# Nanobody replacements against a Rokubacteria UPF0033 protein

Target sequence: MVSAAHRTLDCRDRLCPGPVVEVSKAMRTLGLNEVLEVLATDPGFVPDIQAFSKRTGHALLAVESLDDGFRALIRRGQ

Starting nanobody (VHH): QVQLQESGGGLVQAGGSLRLSCAASGNDEDLYLMGWYRQAPGKEREFVAAIYLNGITAYADSVKGRFTISRDNAKNTVYLQMNSLKPEDTAVYYCASLFRDYWGQGTQVTVSS

Structure prediction before any mutation:
Amino acid sequence: MVSAAHRTLDCRDRLCPGPVVEVSKAMRTLGLNEVLEVLATDPGFVPDIQAFSKRTGHALLAVESLDDGFRALIRRGQ
Amino acid sequence: QVQLQESGGGLVQAGGSLRLSCAASGNDEDLYLMGWYRQAPGKEREFVAAIYLNGITAYADSVKGRFTISRDNAKNTVYLQMNSLKPEDTAVYYCASLFRDYWGQGTQVTVSS
């Protein structure tokens, strides 16, 4: 069961790599195991957040397509 | 853990060119997405350009066609070639490791008319 998000970061209408940069900044203030919800509209967000998760070790719990964008849940791992 | 050192800033007349360098230390995870941001007095820091480890690039609309970001992975160095400079390009330019949110101290670029 995916935990409810502890924070929401609204990156809609931001062009890549802007959304993943904001996620990276948010991780500095998120507590260990806390979950960030990210909203974005640029399709490049999906490969960016996947690469971010792989390279940093923060867990990408979900990425879903919405009618007008994307929603991701990412948990701070380290 | 990541160390970033910018260089190449200075004073240049409008229409001129400068090349900024960012010498970086760290492993591939630390240097996967590198970028340049800039901050003019009284303004928020704004995105300029980014480059992925595999060479894919992104640019702010305000610099497309004038600025080119590149990297030399053997030297762990990122470059920003700035051509056709305008007074509105005046700012402190910061190099960053964007997945790690590490920033250099910045280098001043001043474009006079």

The target was a UPF0033 domain-containing protein from unclassified Candidatus Rokubacteria. Its site comprised a loop around P17, a helical stretch from V20 to R28, and another around D48 to R55. Residues are numbered sequentially along each chain, not by an antibody scheme. All structures and binding effects here were computed, and none is an experimental result.

In the starting binder, L33 (CDR1), F47 (framework) and A50 (CDR2) gathered around target P17. Binder Y32 lay against target A51 and R55, and binder Y52 hydrogen-bonded to target D48. CDR3 residues 98 to 101 spanned both helical stretches.

## L98I/F99Y/R100K

L98I/F99Y/R100K, in CDR3, gave a large predicted loss against the starting design. Binder L98 had touched target V21, F99 had nestled among target V20, A51, F52 and R55, and R100 had hydrogen-bonded to the target R55 backbone. Although each replacement was conservative, the candidate could not be placed reliably on the target. One possible cause was the tyrosine hydroxyl entering a largely nonpolar patch.

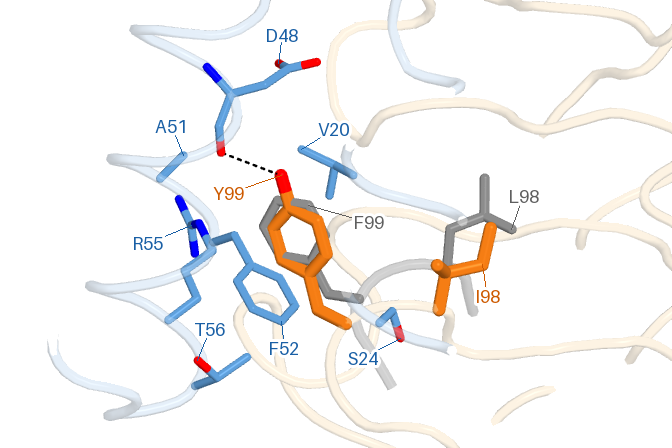
Binder F99Y and L98I near target V20, S24, F52 and R55, with old side chains gray, new ones orange and target residues blue. These views use one predicted model apiece and draw its polar contacts as dashes; a bond that most other predictions lack is treated as absent in the text.

## R100W/D101L

Predicted binding was improved by R100W/D101L, and this candidate became the best design so far. Binder W100 rested on target T56 in place of arginine's hydrogen bond. L101 gave up aspartate's salt bridge to target R28 and the backbone bond to S24, lying instead against S24, K25 and R28. Binder F47 also left target P17.

Lysine and arginine have nonpolar stems below their charged tips, which may be why leucine suited this basic patch, though neither replacement was tested alone.

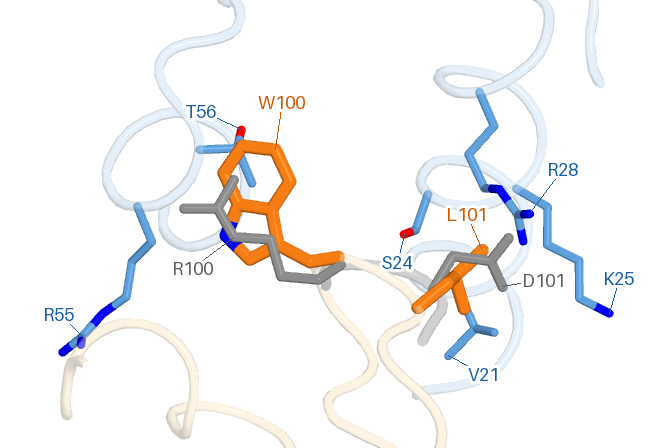
Binder D101L and R100W beside target S24, K25, R28, R55 and T56.

## F99W/L101D

F99W/L101D was predicted to bind far more weakly than the R100W/D101L design, and no dependable complex emerged. Aspartate at 101 had been accommodated in the starting binder, so suspicion fell more on tryptophan, which may have been too bulky for the space F99 filled between the target helices.

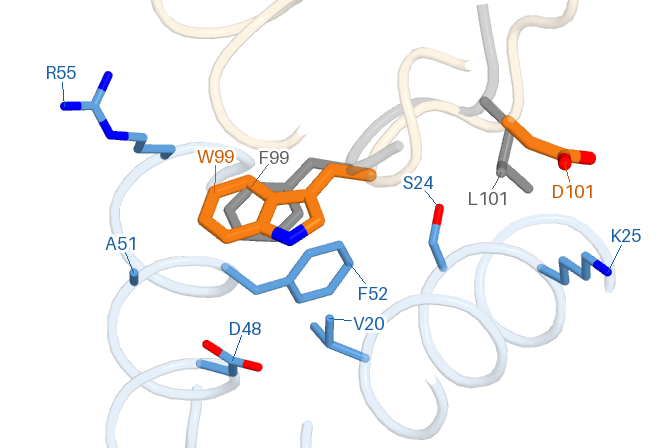
Binder F99W and L101D with target V20, S24, K25 and F52.

## Y32E/A50P

The modelled interaction got much weaker with Y32E/A50P. In CDR1, E32 formed a salt bridge with target R55 but lost tyrosine's packing on A51 and R55. In CDR2, P50 still touched target P17. The charge pair may have been a poor trade for the ring, or proline may have strained the binder's backbone.

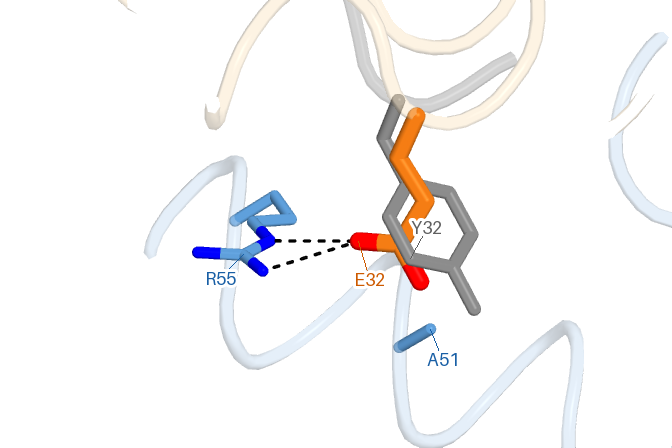
Binder Y32E next to target A51 and R55.

## Y52I/L53R/A58L

The CDR2 candidate Y52I/L53R/A58L was predicted to be very harmful, and its position on the target was uncertain. Previously, binder Y52 and A58 had touched target P17, Y52 had bonded to target D48, and L53 had grazed target R55. Isoleucine cannot supply that side-chain hydrogen bond, and arginine at 53 could have been repelled by R55.

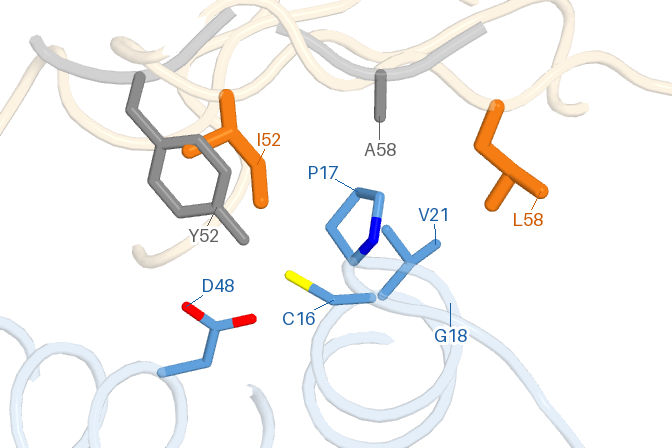
Binder Y52I and A58L near target C16, P17, V21 and D48.

## Y32Q/W100Y/L101E

Y32Q/W100Y/L101E brought a large predicted loss and no trustworthy bound structure. It removed the binder's ring from target A51 and R55, shrank the ring on T56, and put a charge where leucine had met S24, K25 and R28. Lost nonpolar packing plausibly outweighed any attraction between glutamate and the basic helix.

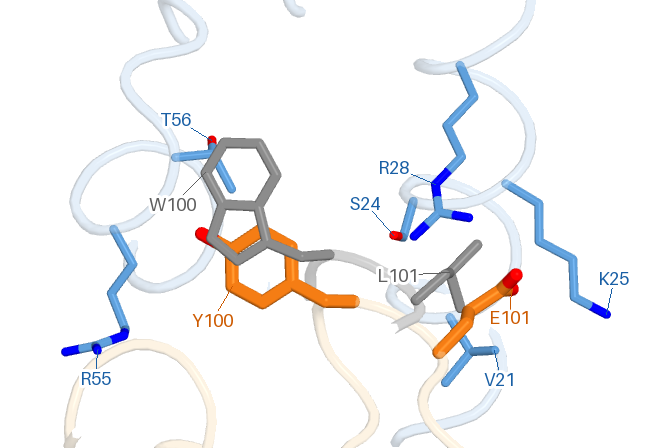
Binder L101E and W100Y with target K25, R28, R55 and T56.

## E29R/Y52D

With E29R/Y52D, predicted binding was sharply reduced. Binder E29, in CDR1, had brushed target R55, and Y52 had engaged target P17 and D48. Neither new residue kept a lasting contact, although binder F47 returned to P17. Both replacements matched the charge of a former target partner, so repulsion may have compounded the loss of the ring.

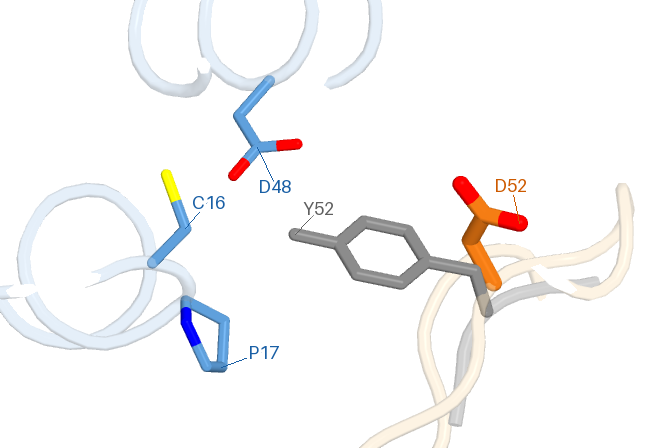
Binder Y52D with target C16, P17 and D48.

## W100R/Y102R

W100R/Y102R was predicted to bind more tightly and became the best design so far, carrying D101L/Y102R relative to the start. The restored binder R100 exchanged packing on target T56 for its original bond to the R55 backbone. Position 102, also in CDR3, made no persistent target contact before or after, so the contacts did not clearly explain the gain. Tryptophan at 100 was evidently dispensable.

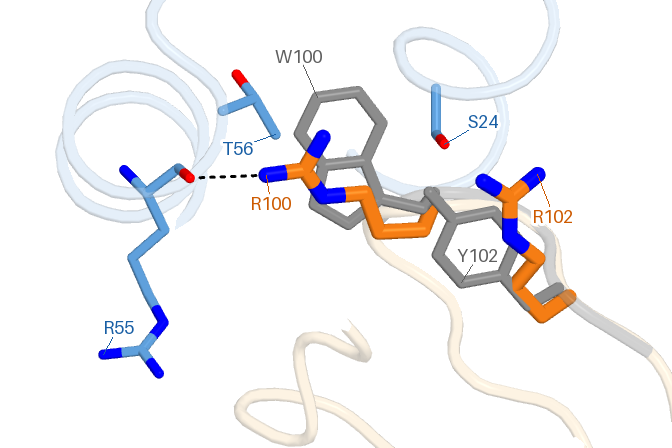
Binder W100R and Y102R with target S24, R55 and T56.

## Y52F/L101D

Against this new best design, Y52F/L101D was a large predicted loss. No reliable arrangement of the two proteins was found. Phenylalanine lacked the hydroxyl with which binder Y52 could bond to target D48, while aspartate offered less nonpolar surface to target K25 and R28. Either could have been responsible.

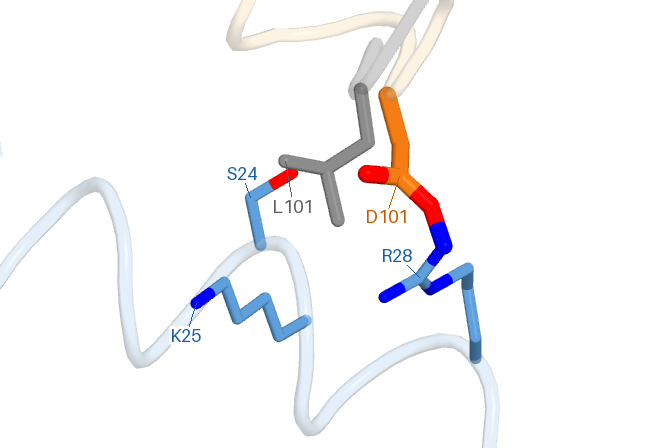
Binder L101D beside target S24, K25 and R28.

## L33A/F99S/L101Q

L33A/F99S/L101Q made the modelled interaction far weaker and left the binding mode unresolved. It stripped hydrophobic surface from across the binder: L33 had covered target P17, F99 the patch around target V20 and F52, and L101 the stretch from S24 to R28. Smaller or more polar side chains probably could not replace that packing.

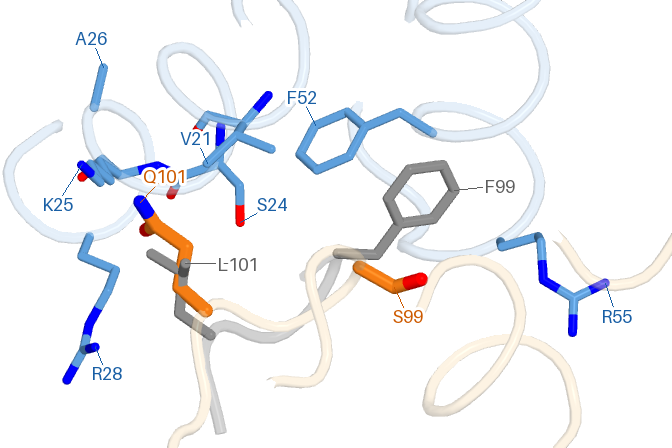
Binder F99S and L101Q, laid onto the earlier design's pose, near target S24, K25, R28 and F52.

## D30E/Y32R/F99Q

D30E/Y32R/F99Q was predicted to be strongly harmful, with no convincing complex. In the best design so far, binder D30 (CDR1) formed a salt bridge with target R55, while Y32 and F99 leaned on the same arginine. The candidate altered all of these, and likely suffered from losing the rings and adding positive charge near R55.

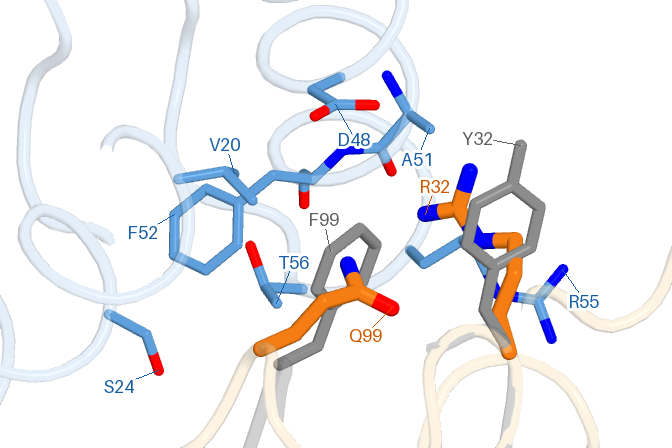
Binder F99Q and Y32R, overlaid on the earlier pose, with target V20, A51, F52 and R55.

## Y52F/I56L/L101E

Predicted binding was greatly reduced by Y52F/I56L/L101E, and the candidate's placement was doubtful. Binder I56, in CDR2, had made no regular contact with the target. The likelier causes were therefore the missing hydroxyl opposite target D48 and the exchange of leucine for an acid at 101.

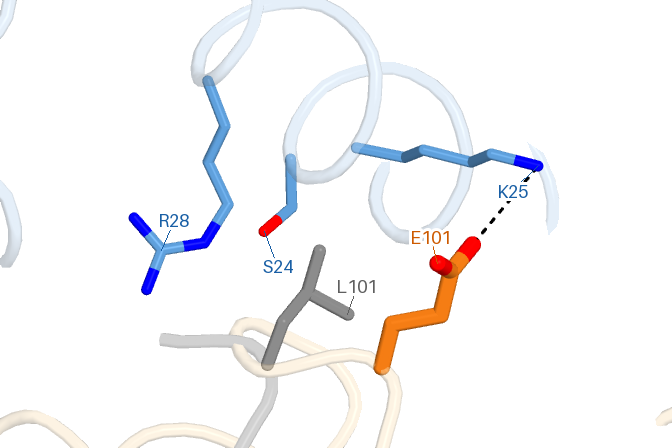
Binder L101E near target S24, K25 and R28.

## F99S/L101Q

F99S/L101Q was predicted to bind much more weakly and yielded no well-defined complex. Binder L33 was intact this time, so the polar CDR3 replacements were enough for a large loss without L33A. This supported a need for hydrophobic packing on the target helices, without separating position 99 from 101.

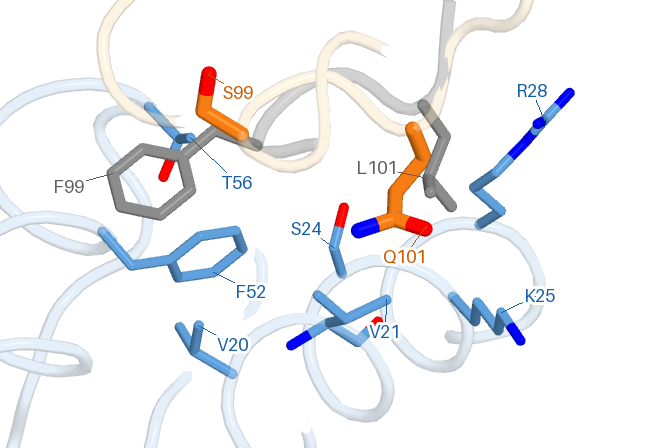
Binder F99S and L101Q, superimposed on the earlier pose, with target V20, K25, R28 and F52.

## Y32S/F99Q

A large predicted loss followed Y32S/F99Q, whose contacts could not be established. The binder's rings at 32 and 99 had jointly covered target A51 and R55. Serine and glutamine can form hydrogen bonds, but presumably lacked the broad, flat faces that suited this helix.

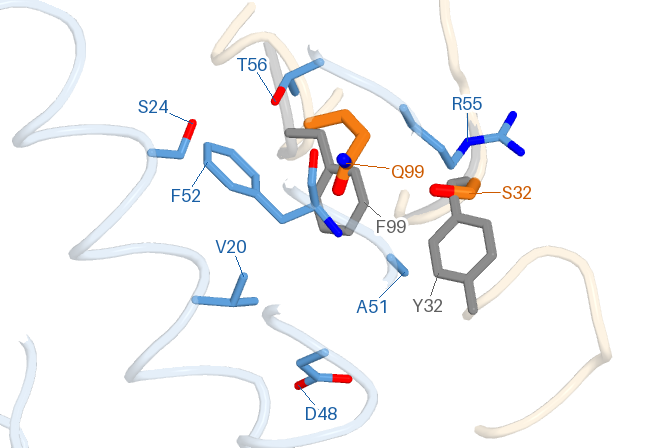
Binder F99Q and Y32S, set on the earlier pose, near target V20, A51, F52 and R55.

## Y52F/F99W

The modelled interaction became much weaker with Y52F/F99W, and no credible bound position was found. Keeping both binder residues aromatic was thus insufficient. Position 52 may have needed a hydrogen-bond donor for target D48, position 99 may have had no room for a larger ring, or both.

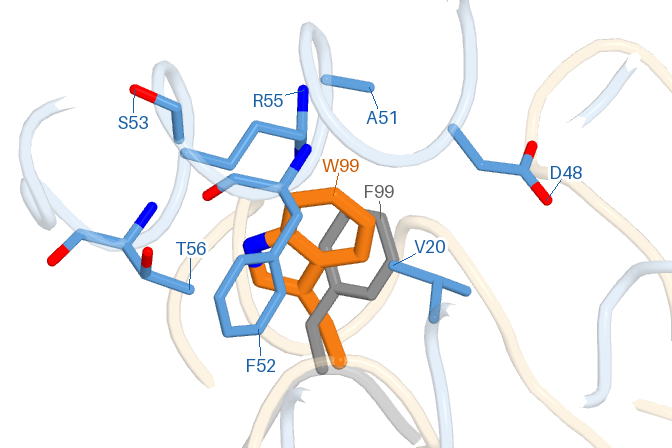
Binder F99W, laid onto the earlier pose, among target V20, A51, F52 and R55.

## D30E/Y52D

D30E/Y52D was predicted to be highly harmful and gave no reliable interface. D30E kept the charge that paired with target R55, merely lengthening the side chain. Y52D seemed the likelier cause, since it replaced the binder's ring with a short acid facing the acidic target D48.

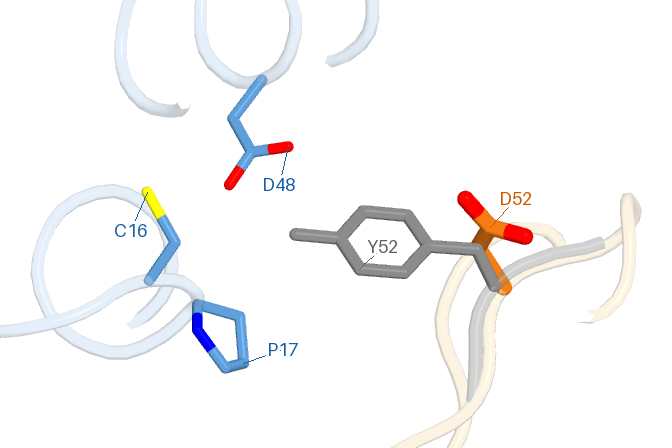
Binder Y52D, overlaid on the earlier pose, with target C16, P17 and D48.

## Y52W/L98I/L101F

Y52W/L98I/L101F produced a predicted gain and was carried forward as the best design so far. Binder W52 retained packing and a hydrogen bond with target D48 while also reaching C16 and P17. I98 preserved leucine's contact with target V21 and its backbone bond to S24. F101 lay along target S24, K25 and R28 and added a backbone bond to S24, whereas binder R100 lost its bond to target R55.

The larger rings plausibly covered more of the target, with tryptophan's NH standing in for the tyrosine hydroxyl, but no replacement was isolated.

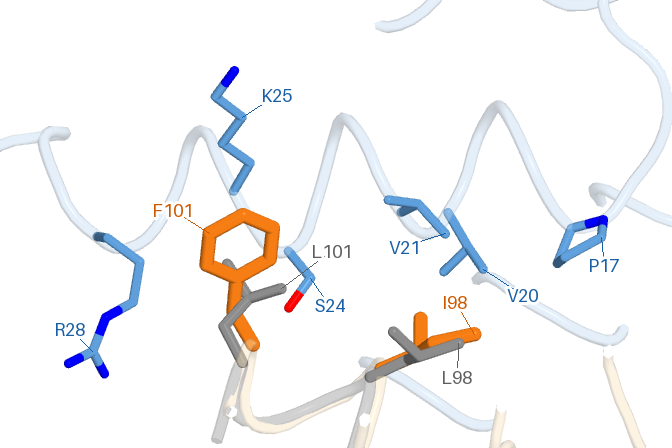
Binder L101F and L98I beside target V21, S24, K25 and R28.

## A50G/F99Y

A50G/F99Y was predicted to bind far more weakly than that design. Without alanine's methyl group, binder G50 no longer held target P17. Y99 kept phenylalanine's packing partners and added target T56, but lost the backbone bond to S24. Binder D30 let go of target R55, which E29 now touched, and W52 lost target C16. The added hydroxyl may have shifted the binder, or glycine may have loosened CDR2.

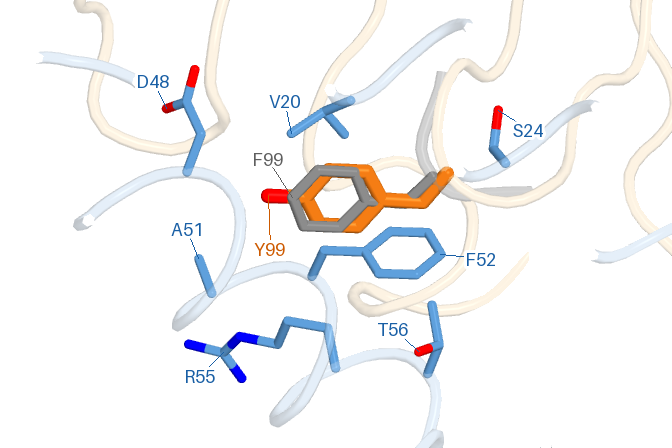
Binder F99Y among target V20, S24, A51, F52, R55 and T56.

## Y32Q/F101E/R102E

Y32Q/F101E/R102E led to a large predicted loss, with the complex left uncertain. Binder R102 had been sitting near the like-charged target R28, so reversing its charge could in principle have helped. Any such benefit was probably overwhelmed by removing the rings at 32 and 101 from the target helices.

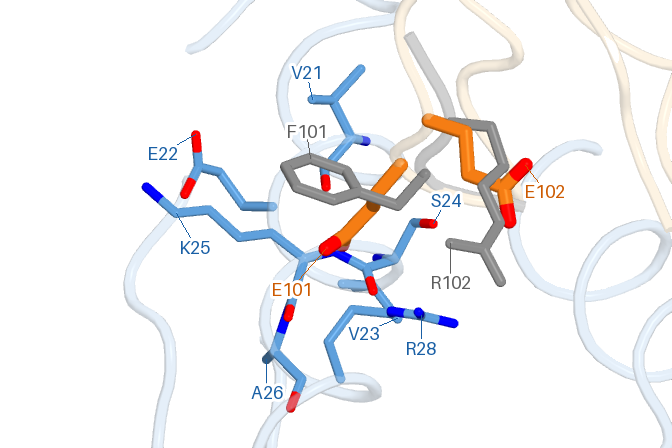
Binder F101E and R102E, superimposed on the earlier pose, near target S24, K25 and R28.

## The best design overall

The best design carried Y52W/L98I/D101F/Y102R and was predicted to bind far more tightly than the start, with a confidently modelled interface.

Final sequence: QVQLQESGGGLVQAGGSLRLSCAASGNDEDLYLMGWYRQAPGKEREFVAAIWLNGITAYADSVKGRFTISRDNAKNTVYLQMNSLKPEDTAVYYCASIFRFRWGQGTQVTVSS

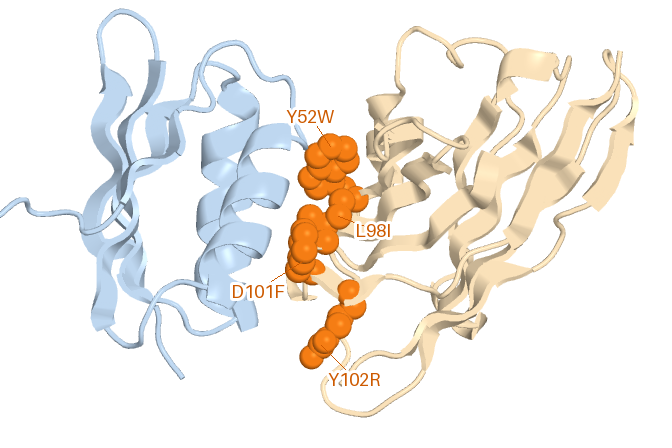
The whole final complex, with the target pale blue, the binder pale orange and side chains that differ from the start as orange spheres.

## What this target wants from a binder

The predictions favored a hydrophobic CDR3 lying across the target helices. Binder F99 filled the patch of target V20, A51, F52 and R55, and every candidate that changed it fared much worse, though always alongside other replacements. Binder position 101 did best with leucine or phenylalanine against target K25 and R28, and position 98 met target V21 with leucine or isoleucine. Backbone hydrogen bonds tied this loop to target S24.

Around that core, the predictions favored an aromatic hydrogen-bond donor, tryptophan or tyrosine, at binder position 52 facing target D48. Binder Y32 and D30 supplied a ring and an acid for target R55, while the nonpolar L33, F47 and A50 surrounded target P17. Arginines at binder positions 100 and 102 were retained without a clear contact-based explanation.

The predictions argued against shrinking these packing residues or making them polar, enlarging F99, and removing the donor at 52 or putting an acid there. They also disfavored candidates with an acid at 101: although the target was basic there, covering its side chains appeared to matter more than pairing with their charges.